# Designing a minibinder for a hydroxyacid dehydrogenase

The target was a hydroxyacid dehydrogenase from the Terrabacteria group.

Target sequence: MKILVVGDSFVPVPVFQRGLAAVQGKHQIEYLQLDESHELAPATASELSIREYLGTPAQIASRIEDAEILVVHGAPTTDEVLAAASRLRLICCARGGPVNVDVPAASARQIPVVITPGKNAESVADQTLAFMVMLARGFPKAQRFLIEGGTLGESAFEGARFLGHDLVGHVLGLVGFGNVGRRVHRRAIAFGMRLVVYDPYLRIGQVTSTEQVATLDELLSMSDFVSLHVRATAETENLIGARQFAAMKPGSYFLNTARESLVDEEALDAALASGHLAGAALDVVRPRSQGGPHPLLRHDNVVITPHIGGATHETLLRGVTMVAEEIQRFAAGEPLRTVVNRAAVEA

Starting binder sequence: MSEDDEEKQEIIEAIQEILQELKPILEEVEEALEEAKAEDDDDDNEEIIEALEDLIIIIMLIAHILDDIVYELEQEMSGGGGDDDDY

The two are predicted to dock like this:
């Protein structure tokens, strides 16, 4: 089969070549590395139907006429691209959410779109655990002390400046219990933590391995650490605001590796400034127009990372390996496992 | 439901039966731990407390793994997770 693979700056062609090794000799594979140098705003109407993409539809459209399979990560798969794709039978998106693909337009052409759900769940769960340790032990504060010229001296009591908490015996409250939340849960069990889960899509008692609570307020009041693992929707905008932070235990910690829209950052800033929260860690923050360090970094026990929860070699390769497995199923006439538009293309 | 989905459902039901059997076992270990802590000024008792705490962790991990298998099978039967961007 003829396959067009479009690499981008995050998942470049060499990573696709490695993850597609199992199908390499069985198909005619063309690789295209996107040019991302000058394309920062939508240039066509079809781009308004997608988001979070790299490069331009024209780069793909000029190469796709004979392709039977399209493989992307961040490349834009718009109605324009699909109109040029006279032989296209499958779209593979090496992402859990194919927001750069016009799925309705693919469905109208009866082209299945496969995705890679859960590909970064292990990596994000690792980072969540790391965040908890960093906050409990005051790593940001300790690191800043040394950067600002604090002594590595012979003082026997440097530890007294940075007295922290063990994780064992403390309560971790998970808001959301999907791919990432479950993997955080497993890790926290091994650390001897008590786990409490709030997920409105789970029936109480549905998950035997954990304590579940019926409301967010119950979770907040019980938890020494609160970690968000929920989708961003209109209903979850500012899910954690001033009232929710106030409902958290004094001296507790807040973690967000999910999405920035879940958190009212001004409210978080106030809760940290008052000393109600002992620290916070975020892999996601709201976009800012001004330069300079993020305002939350003024607090001595805050960690912010630049959306790197899924930025591991293993996660990128895993996503492409999942695509390779779906291509093998497709070529063998076997059922695809991760089709996002199944109802539209199998009816 | 397909034959494949019927097989997955049978596996889910078997796993859920095992999970129900783990509940009273976990409760018994938790009770033993509380009894041991009530007598915790004995050196031999400290080793028993640590062993029971480790056993609780192991049982909870087994239960967690079993719940994860159920979750994965249910996701496969519902046509995959088209609704999340993992984070």
């Amino acid at each position: 089969m003829k396959i067009l693979v479009v690499g981008d700056s995050f998942v470049p062609v060499p990573v696709f070549q490695r993850g597609l090794a199992a199908v390499q000799g069985k198909h005619q594979i063309e690789y295209l590395q996107l040019d991302e140098s000058h394309e920062l705003a939508p240039a066509t109407a079809s781009e308004l139907s997608i988001r979070e993409y790299l490069g331009t539809p024209a780069q793909i459209a000029s190469r796709i006429e004979d392709a039977e399979i399209l493989v992307v990560h961040g490349a834009p798969t718009t109605d324009e691209v699909l109109a040029a794709a006279s032989r296209l039978r499958l779209i593979c998106c090496a992402r859990g959410g194919p927001v750069n693909v016009d799925v309705p337009a693919a469905s109208a052409r009866q082209i299945p779109v496969v995705i890679t759900p859960g590909k970064n769940a292990e990596s994000v769960a690792d980072q969540t655990l790391a965040f908890m340790v960093m906050l409990a032990r005051g790593f940001p504060k300790a690191q800043r002390f040394l950067i600002e010229g604090g002594t590595l001296g012979e003082s026997a009591f440097e530890g007294a400046r940075f007295l922290g908490h063990d994780l064992v015996g403390h309560v971790l409250g998970l808001v959301g219990f999907g791919n990432v939340g479950r993997r955080v849960h497993r890790r926290a069990i091994a650390f001897g933590m008590r786990l409490v889960v709030y997920d409105p899509y789970l029936r109480i008692g549905q998950v035997t391995s954990t304590e579940q609570v019926a409301t967010l307020d119950e979770l907040l009041s019980m938890s020494d650490f609160v970690s968000l693992h929920v989708r961003a929707t209109a209903e979850t905008e500012n899910l954690i605001g001033a009232r929710q932070f106030a409902a958290m235990k004094p001296g507790s910690y807040f973690l967000n590796t999910a999405r920035e829209s879940l958190v009212d950052e001004e409210a978080l800033d106030a809760a940290l400034a008052s000393g109600h929260l002992a620290g916070a860690a975020l892999d996601v923050v709201r976009p800012r127009s001004q330069g300079g360090p993020h305002p939350l970094l003024r607090h001595d026990n805050v960690v912010i990372t630049p959306h790197i929860g899924g930025a591991t070699h293993e996660t990128l390769l895993r996503g492409v390996t999942m695509v390779a497995e779906e291509i093998q199923r497709f070529a063998a006439g076997e059922p695809l496992r991760t089709v996002v538009n199944r109802a539209a293309v199998e009816a | 439901m397909s034959e494949d989905d019927e097989e997955k459902q049978e596996i889910i039901e078997a796993i859920q039966e095992i999970l129900q059997e783990l509940k009273p076992i976990l409760e018994e270990v938790e009770e033993a731990l509380e009894e041991a802590k009530a007598e915790d000024d004995d050196d031999d008792n400290e080793e028993i407390i640590e062993a029971l705490e480790d056993l609780i962790i192991i049982i909870m991990l087994i239960a967690h793994i079993l719940d994860d298998i159920v979750y994965e099978l249910e996701q496969e039967m519902s046509g995959g997770g088209g609704d999340d961007d993992d984070y």

All structures were computed rather than measured, so every effect on binding is a prediction.

## Candidate 1: Asp83Glu

In the Asp83Glu variant, the predicted interaction with the target was preserved. In the binder's tail loop, Asp83 had formed a salt bridge with target Arg231, whereas the longer glutamate only grazed Arg231 and Gly96. The bridge seemed dispensable, and the starting design remained the incumbent.

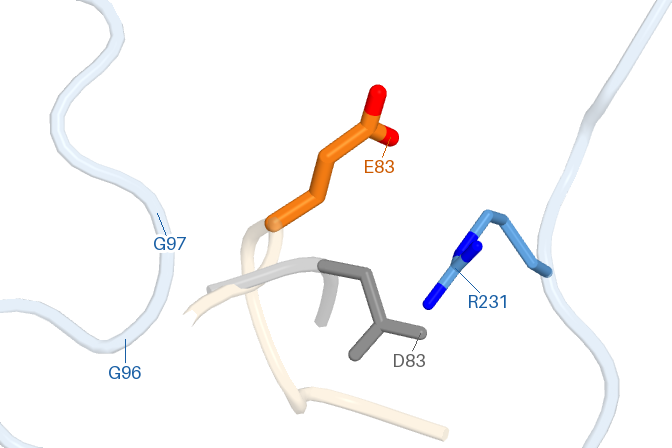
Asp83Glu near target Gly96 and Arg231, with the old side chain gray, the new one orange and target residues blue. The close-ups each come from a single predicted structure, whose polar contacts are dashed; the text counts only contacts that most of the models share.

## Candidate 2: Asp85Tyr

The Asp85Tyr variant's modeled engagement with the target remained steady. This tail position traded a salt bridge with target Arg259 for packing against Gly96 and Gly97, perhaps an even exchange. The incumbent stayed.

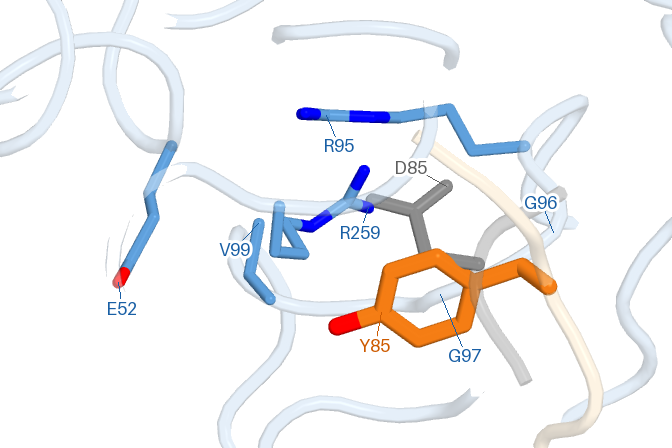
Asp85Tyr near target Gly96, Gly97 and Arg259.

## Candidate 3: Leu19Ile and Asp68Arg

In this model, Leu19Ile with Asp68Arg appeared to leave the binder far worse at binding. Leu19, in the first helix, had rested on target Thr208, and Asp68, in the second, had paired with target Arg182. Afterward the binder could not be placed reliably. Repulsion between arginines was a plausible cause, though neither replacement was tested alone. Both were dropped.

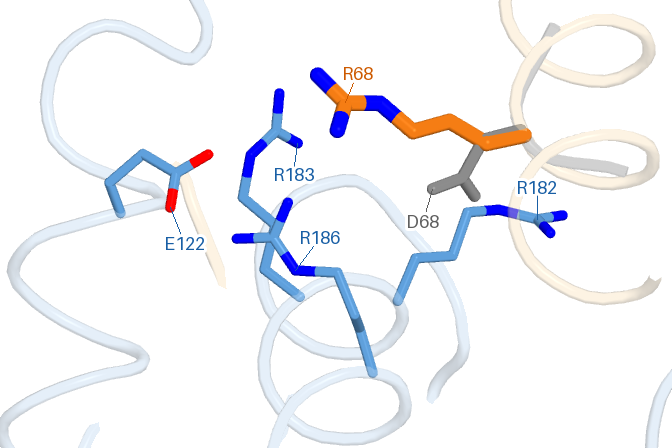
Asp68Arg near target Arg182, Arg183 and Arg186.

## Candidate 4: Leu61Ile and Tyr71Val

Leu61Ile with Tyr71Val was evaluated for binding, and the prediction was strongly unfavorable. On the second helix, Leu61 had packed against target Arg186 and Ile189, and Tyr71 against Arg182. No dependable binding arrangement emerged, and the pair was rejected. Losing the aromatic ring may have mattered, as may adding two beta-branched residues, which suit helices less well.

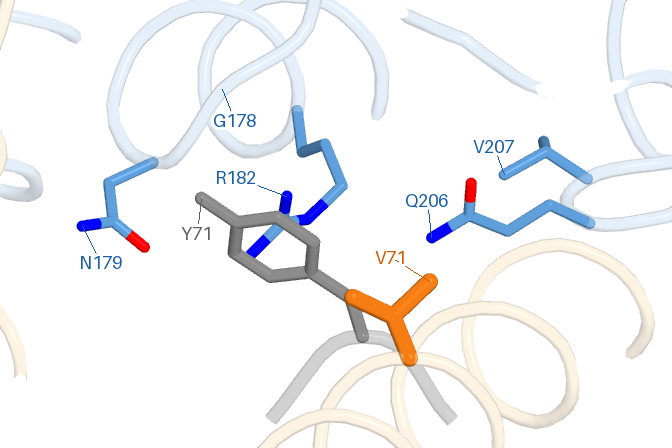
Tyr71Val near target Gly178, Asn179 and Arg182.

## Candidate 5: His64Ser and Tyr71Trp

The predicted interface with His64Ser and Tyr71Trp was better than the incumbent's. His64, on the second helix, had hydrogen-bonded to target His185 and the Arg182 backbone while packing against both, plus Arg186 and Ile189. Serine made only light contacts there. Tryptophan kept tyrosine's contact with Arg182 and extended to target Gly178 and Asn179.

Binder Asp68 also gained packing on target Arg182 and a salt bridge with Arg186, while binder Asp67 lost packing on target Ser209. The broader ring may have covered more surface, and the small serine may have made room for Arg186, but their contributions could not be separated. This candidate became the incumbent.

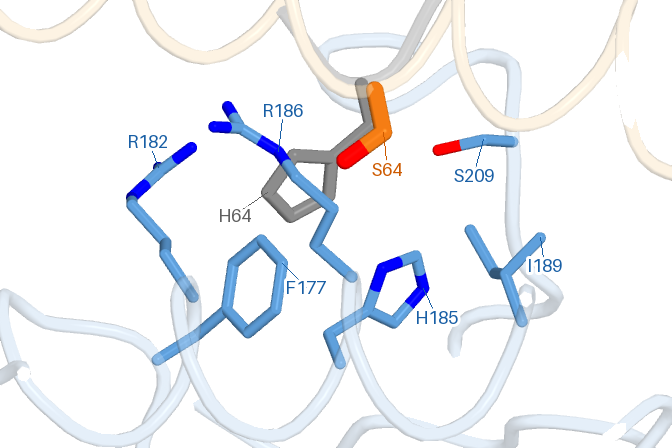
His64Ser near target Arg182, His185, Arg186 and Ile189.

## Candidate 6: Tyr87Gln

Carrying Tyr87Gln, the binder formed a predicted interaction that matched the incumbent's. The terminal tyrosine had lain against target Ala258, Arg259 and His307, and glutamine merely brushed that region. A new backbone hydrogen bond from binder Asp86 to target Arg259 may have compensated. The replacement was not kept.

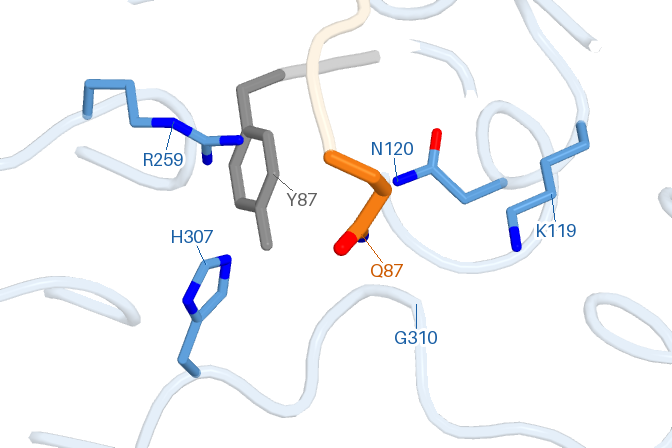
Tyr87Gln near target Asn120, Arg259 and His307, with the old binder overlaid on the new pose.

## Candidate 7: Ile57Val and Glu74Pro

In the variant with Ile57Val and Glu74Pro, the computed interaction was weakened. Both positions lay in the second helix. Shortening Ile57 reduced its packing on target Ile189 to a glancing touch, and Pro74 lost glutamate's faint contact with target Gln206. Proline lacks the amide hydrogen that helices use, so either thinner packing or helix distortion could have been responsible. Both were discarded.

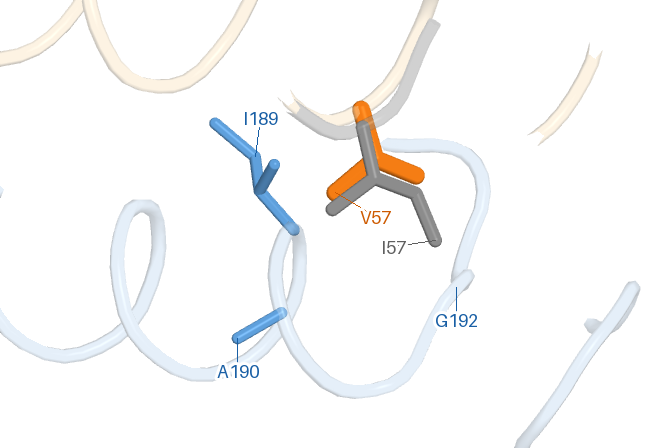
Ile57Val near target Ile189 and Ala190.

## Candidate 8: Glu72Pro and Tyr87Phe

With Glu72Pro and Tyr87Phe, predicted engagement with the target faded. Proline removed the second helix's salt bridge to target Arg183, and Phe87 held none of tyrosine's contacts. Binder Asp68 also stopped packing on target Arg182, despite new backbone hydrogen bonds in the tail. A disturbed helix was one possible explanation, and the incumbent stood.

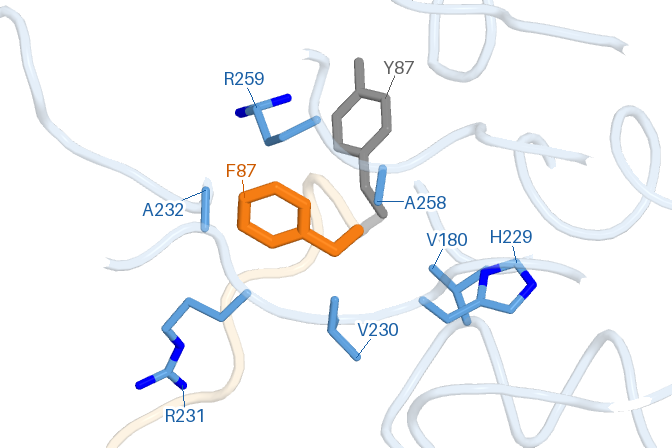
Tyr87Phe near target Val230, Ala258 and Arg259.

## Candidate 9: Gly79Glu

In this model, Gly79Glu appeared to leave the binder no better or worse at binding. The tail glycine had skimmed target Arg337 and Arg342. Glutamate found no lasting partner, although binder Glu76 gained a salt bridge with target Arg337. The replacement was set aside.

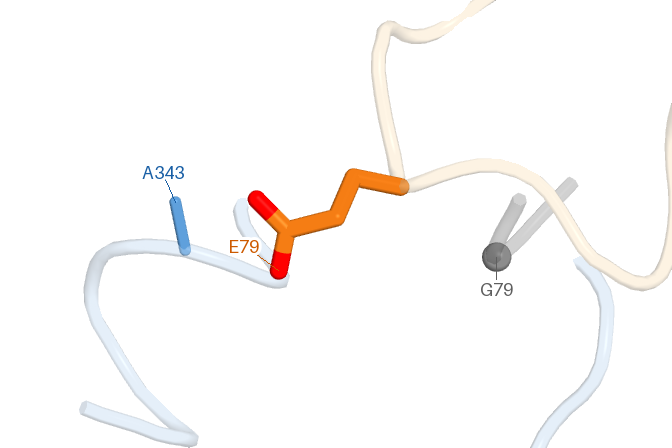
Gly79Glu near target Ala343, with the old binder overlaid on the new pose.

## Candidate 10: Met60Lys and Tyr87Phe

Met60Lys with Tyr87Phe was evaluated, and the predicted effect on binding was neutral. In the second helix, lysine packed on target Ile189 as methionine had, presumably through its hydrocarbon stem. Phe87 left target Ala258 and Arg259 but lay against Phe10 and His307. Neither was kept, though this tolerance of phenylalanine pointed toward proline as candidate 8's problem.

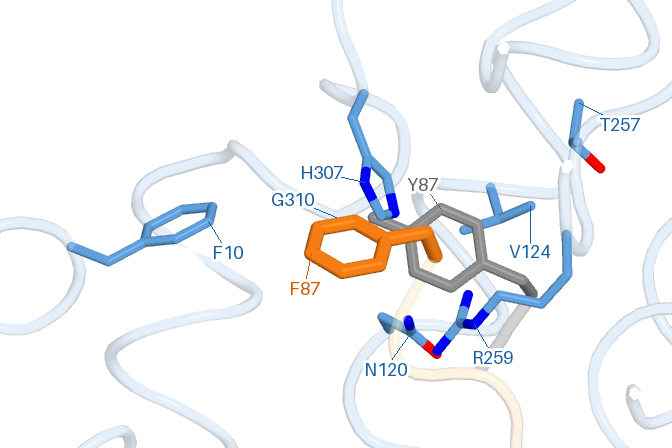
Tyr87Phe near target Phe10 and His307, with the old binder overlaid on the new pose.

## Candidate 11: Met60Leu

The predicted interface with Met60Leu was better than the incumbent's. Leucine retained the contact with target Ile189 and added packing on Ser209. Its branched, helix-friendly side chain probably filled this spot more snugly than unbranched methionine or lysine. This candidate became the incumbent, retaining Ser64 and Trp71.

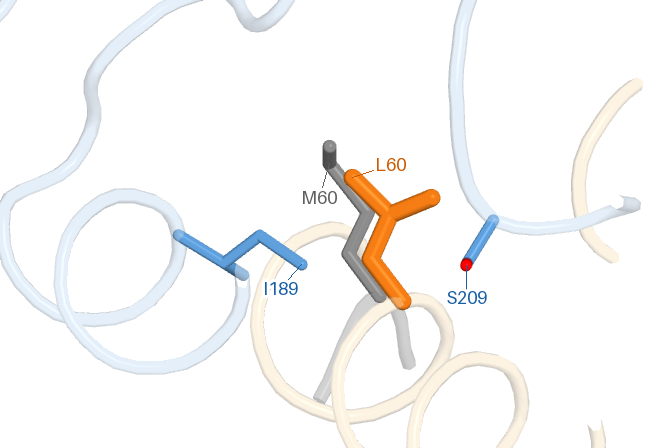
Met60Leu near target Ile189 and Ser209.

## Candidate 12: Gly82Asp and Asp83Glu

Carrying Gly82Asp and Asp83Glu, the binder formed a modeled interaction on a par with the incumbent's. Position 82 shifted its light contacts from target Gly96 and Ile115 to Val340. Glu83 kept the salt bridge with target Arg231 and also packed against it. The extra tail charge brought no evident benefit, and neither replacement was retained.

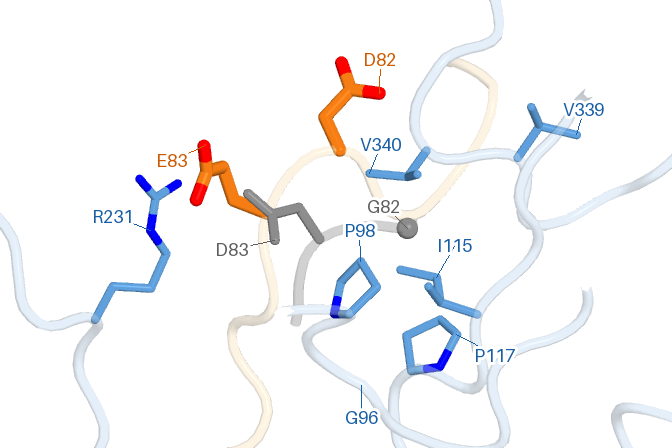
Gly82Asp and Asp83Glu near target Gly96, Ile115, Arg231 and Val340.

## Candidate 13: Glu39Gly

In the Glu39Gly variant, the predicted interaction was preserved. This position, in the loop between the binder's helices, had no stable contact with the target before or after, which probably explained the indifference. The incumbent stayed.

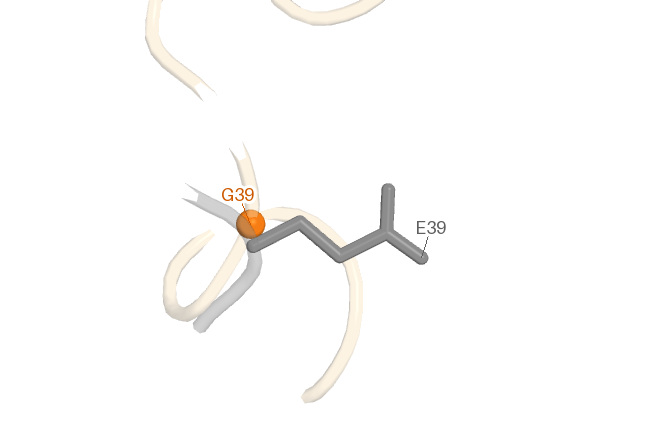
Glu39Gly, with no target residue close enough to draw.

## Candidate 14: Ala63Met and Tyr87Gln

With Ala63Met and Tyr87Gln, computed engagement declined. On the second helix, methionine extended alanine's contact with target Ser209 to Thr208. Gln87 hydrogen-bonded to target His307, giving up tyrosine's backbone bond to Val180 and packing on Arg231, Ala258 and Arg259. Binder Glu72 and Asp83 lost their salt bridges, while Asp86 gained one with target Arg95.

Because Tyr87Gln alone had been neutral in an earlier incumbent, crowding by methionine was the likelier, though unproven, cause. The pair was rejected.

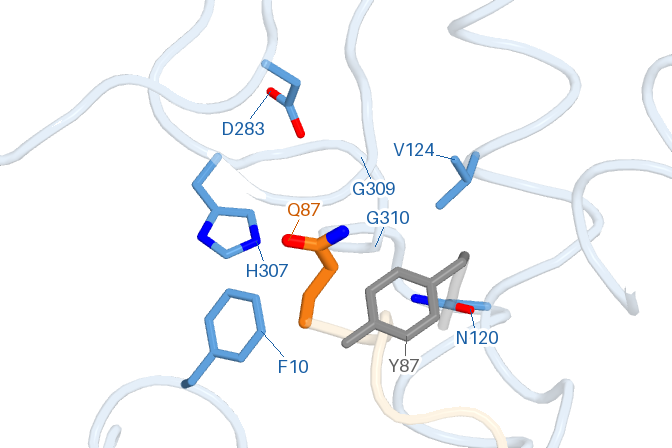
Tyr87Gln near target Asn120 and His307, with the old binder overlaid on the new pose.

## Candidate 15: Asp83Glu

Modeled in the current incumbent, Asp83Glu appeared to leave binding no better or worse. The salt bridge with target Arg231 gave way to a slight touch on Gly96, again suggesting that it contributed little. Aspartate was retained.

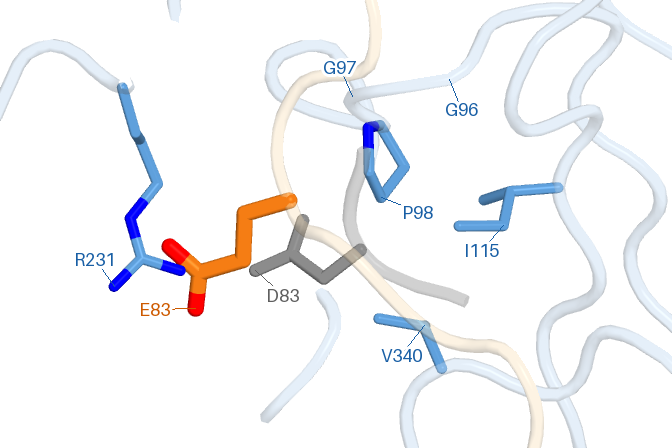
Asp83Glu near target Gly96 and Arg231.

## Candidate 16: Gly81Val and Asp83Glu

Gly81Val with Asp83Glu was evaluated for binding, and the prediction was neutral. Valine packed on target Ile115 and Thr338, where glycine had made no lasting contact. Glu83 exchanged the salt bridge for a backbone hydrogen bond to target Arg231 and packing on Pro98. Neither replacement was carried forward.

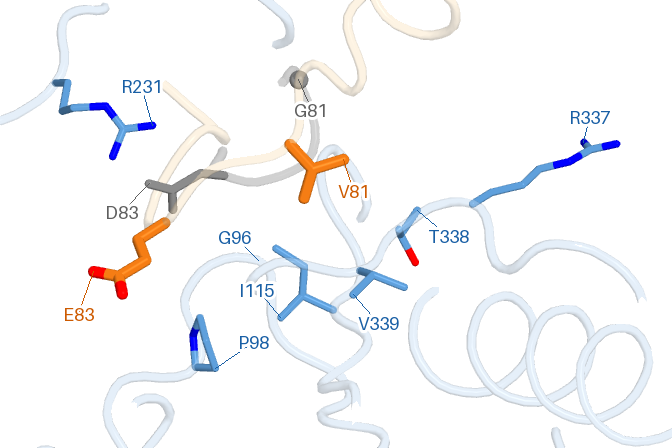
Gly81Val and Asp83Glu near target Pro98, Ile115, Arg231 and Thr338.

## Candidate 17: Gly81Val

The predicted interface with Gly81Val alone was about equal to the incumbent's. Unlike glycine, valine nestled against target Ile115, Pro117 and Thr338. The contacts did not explain why this added packing brought no gain, and the incumbent stood.

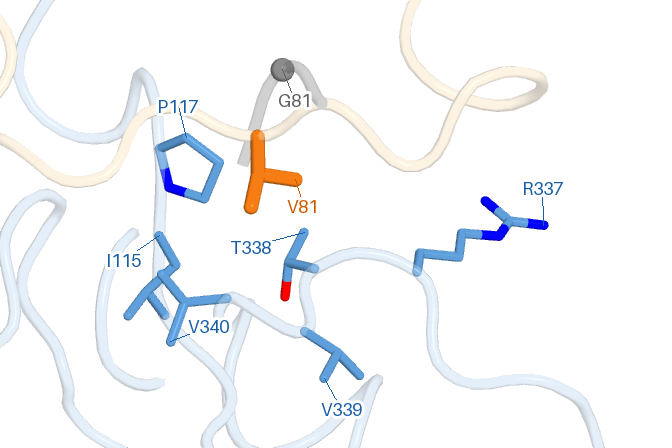
Gly81Val near target Ile115, Pro117 and Thr338.

## The final design and what the target favored

Candidate 11, combining Met60Leu, His64Ser and Tyr71Trp, was best overall. It was predicted to bind far better than the starting design, with a confidently modeled interface.

Final binder sequence: MSEDDEEKQEIIEAIQEILQELKPILEEVEEALEEAKAEDDDDDNEEIIEALEDLIIIILLIASILDDIVWELEQEMSGGGGDDDDY

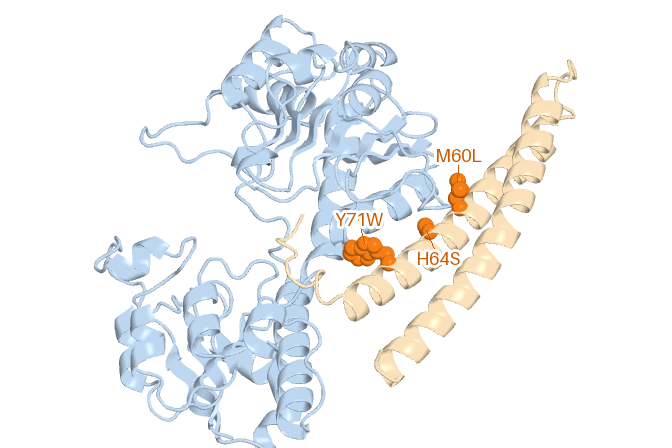
The final complex, with the target pale blue, the binder pale orange and side chains that differ from the start as orange spheres.

The binder's second helix carried most of the modeled interface. The predictions favored hydrophobic Ile57, Leu60 and Leu61 around target Ile189, and a small Ala63 against target Ser209. Binder Asp67 hydrogen-bonded to target Thr208 and Ser209, with Leu19 of the first helix also resting on Thr208.

Along the target's arginine-rich helix, the predictions favored acidic partners: binder Asp68 for Arg182 and Arg186, and binder Glu72 for Arg183. They also favored, as a pair, a small polar Ser64, which hydrogen-bonded to target Arg186 in the final model, and a broad aromatic Trp71 over target Gly178, Asn179 and Arg182.

The tail tolerated varied side chains, but none improved predicted binding. The changes to avoid, each inferred from paired replacements, were positive charge at binder position 68, proline in the second helix, bulk at 63, and smaller or beta-branched substitutes at 57, 61 and 71.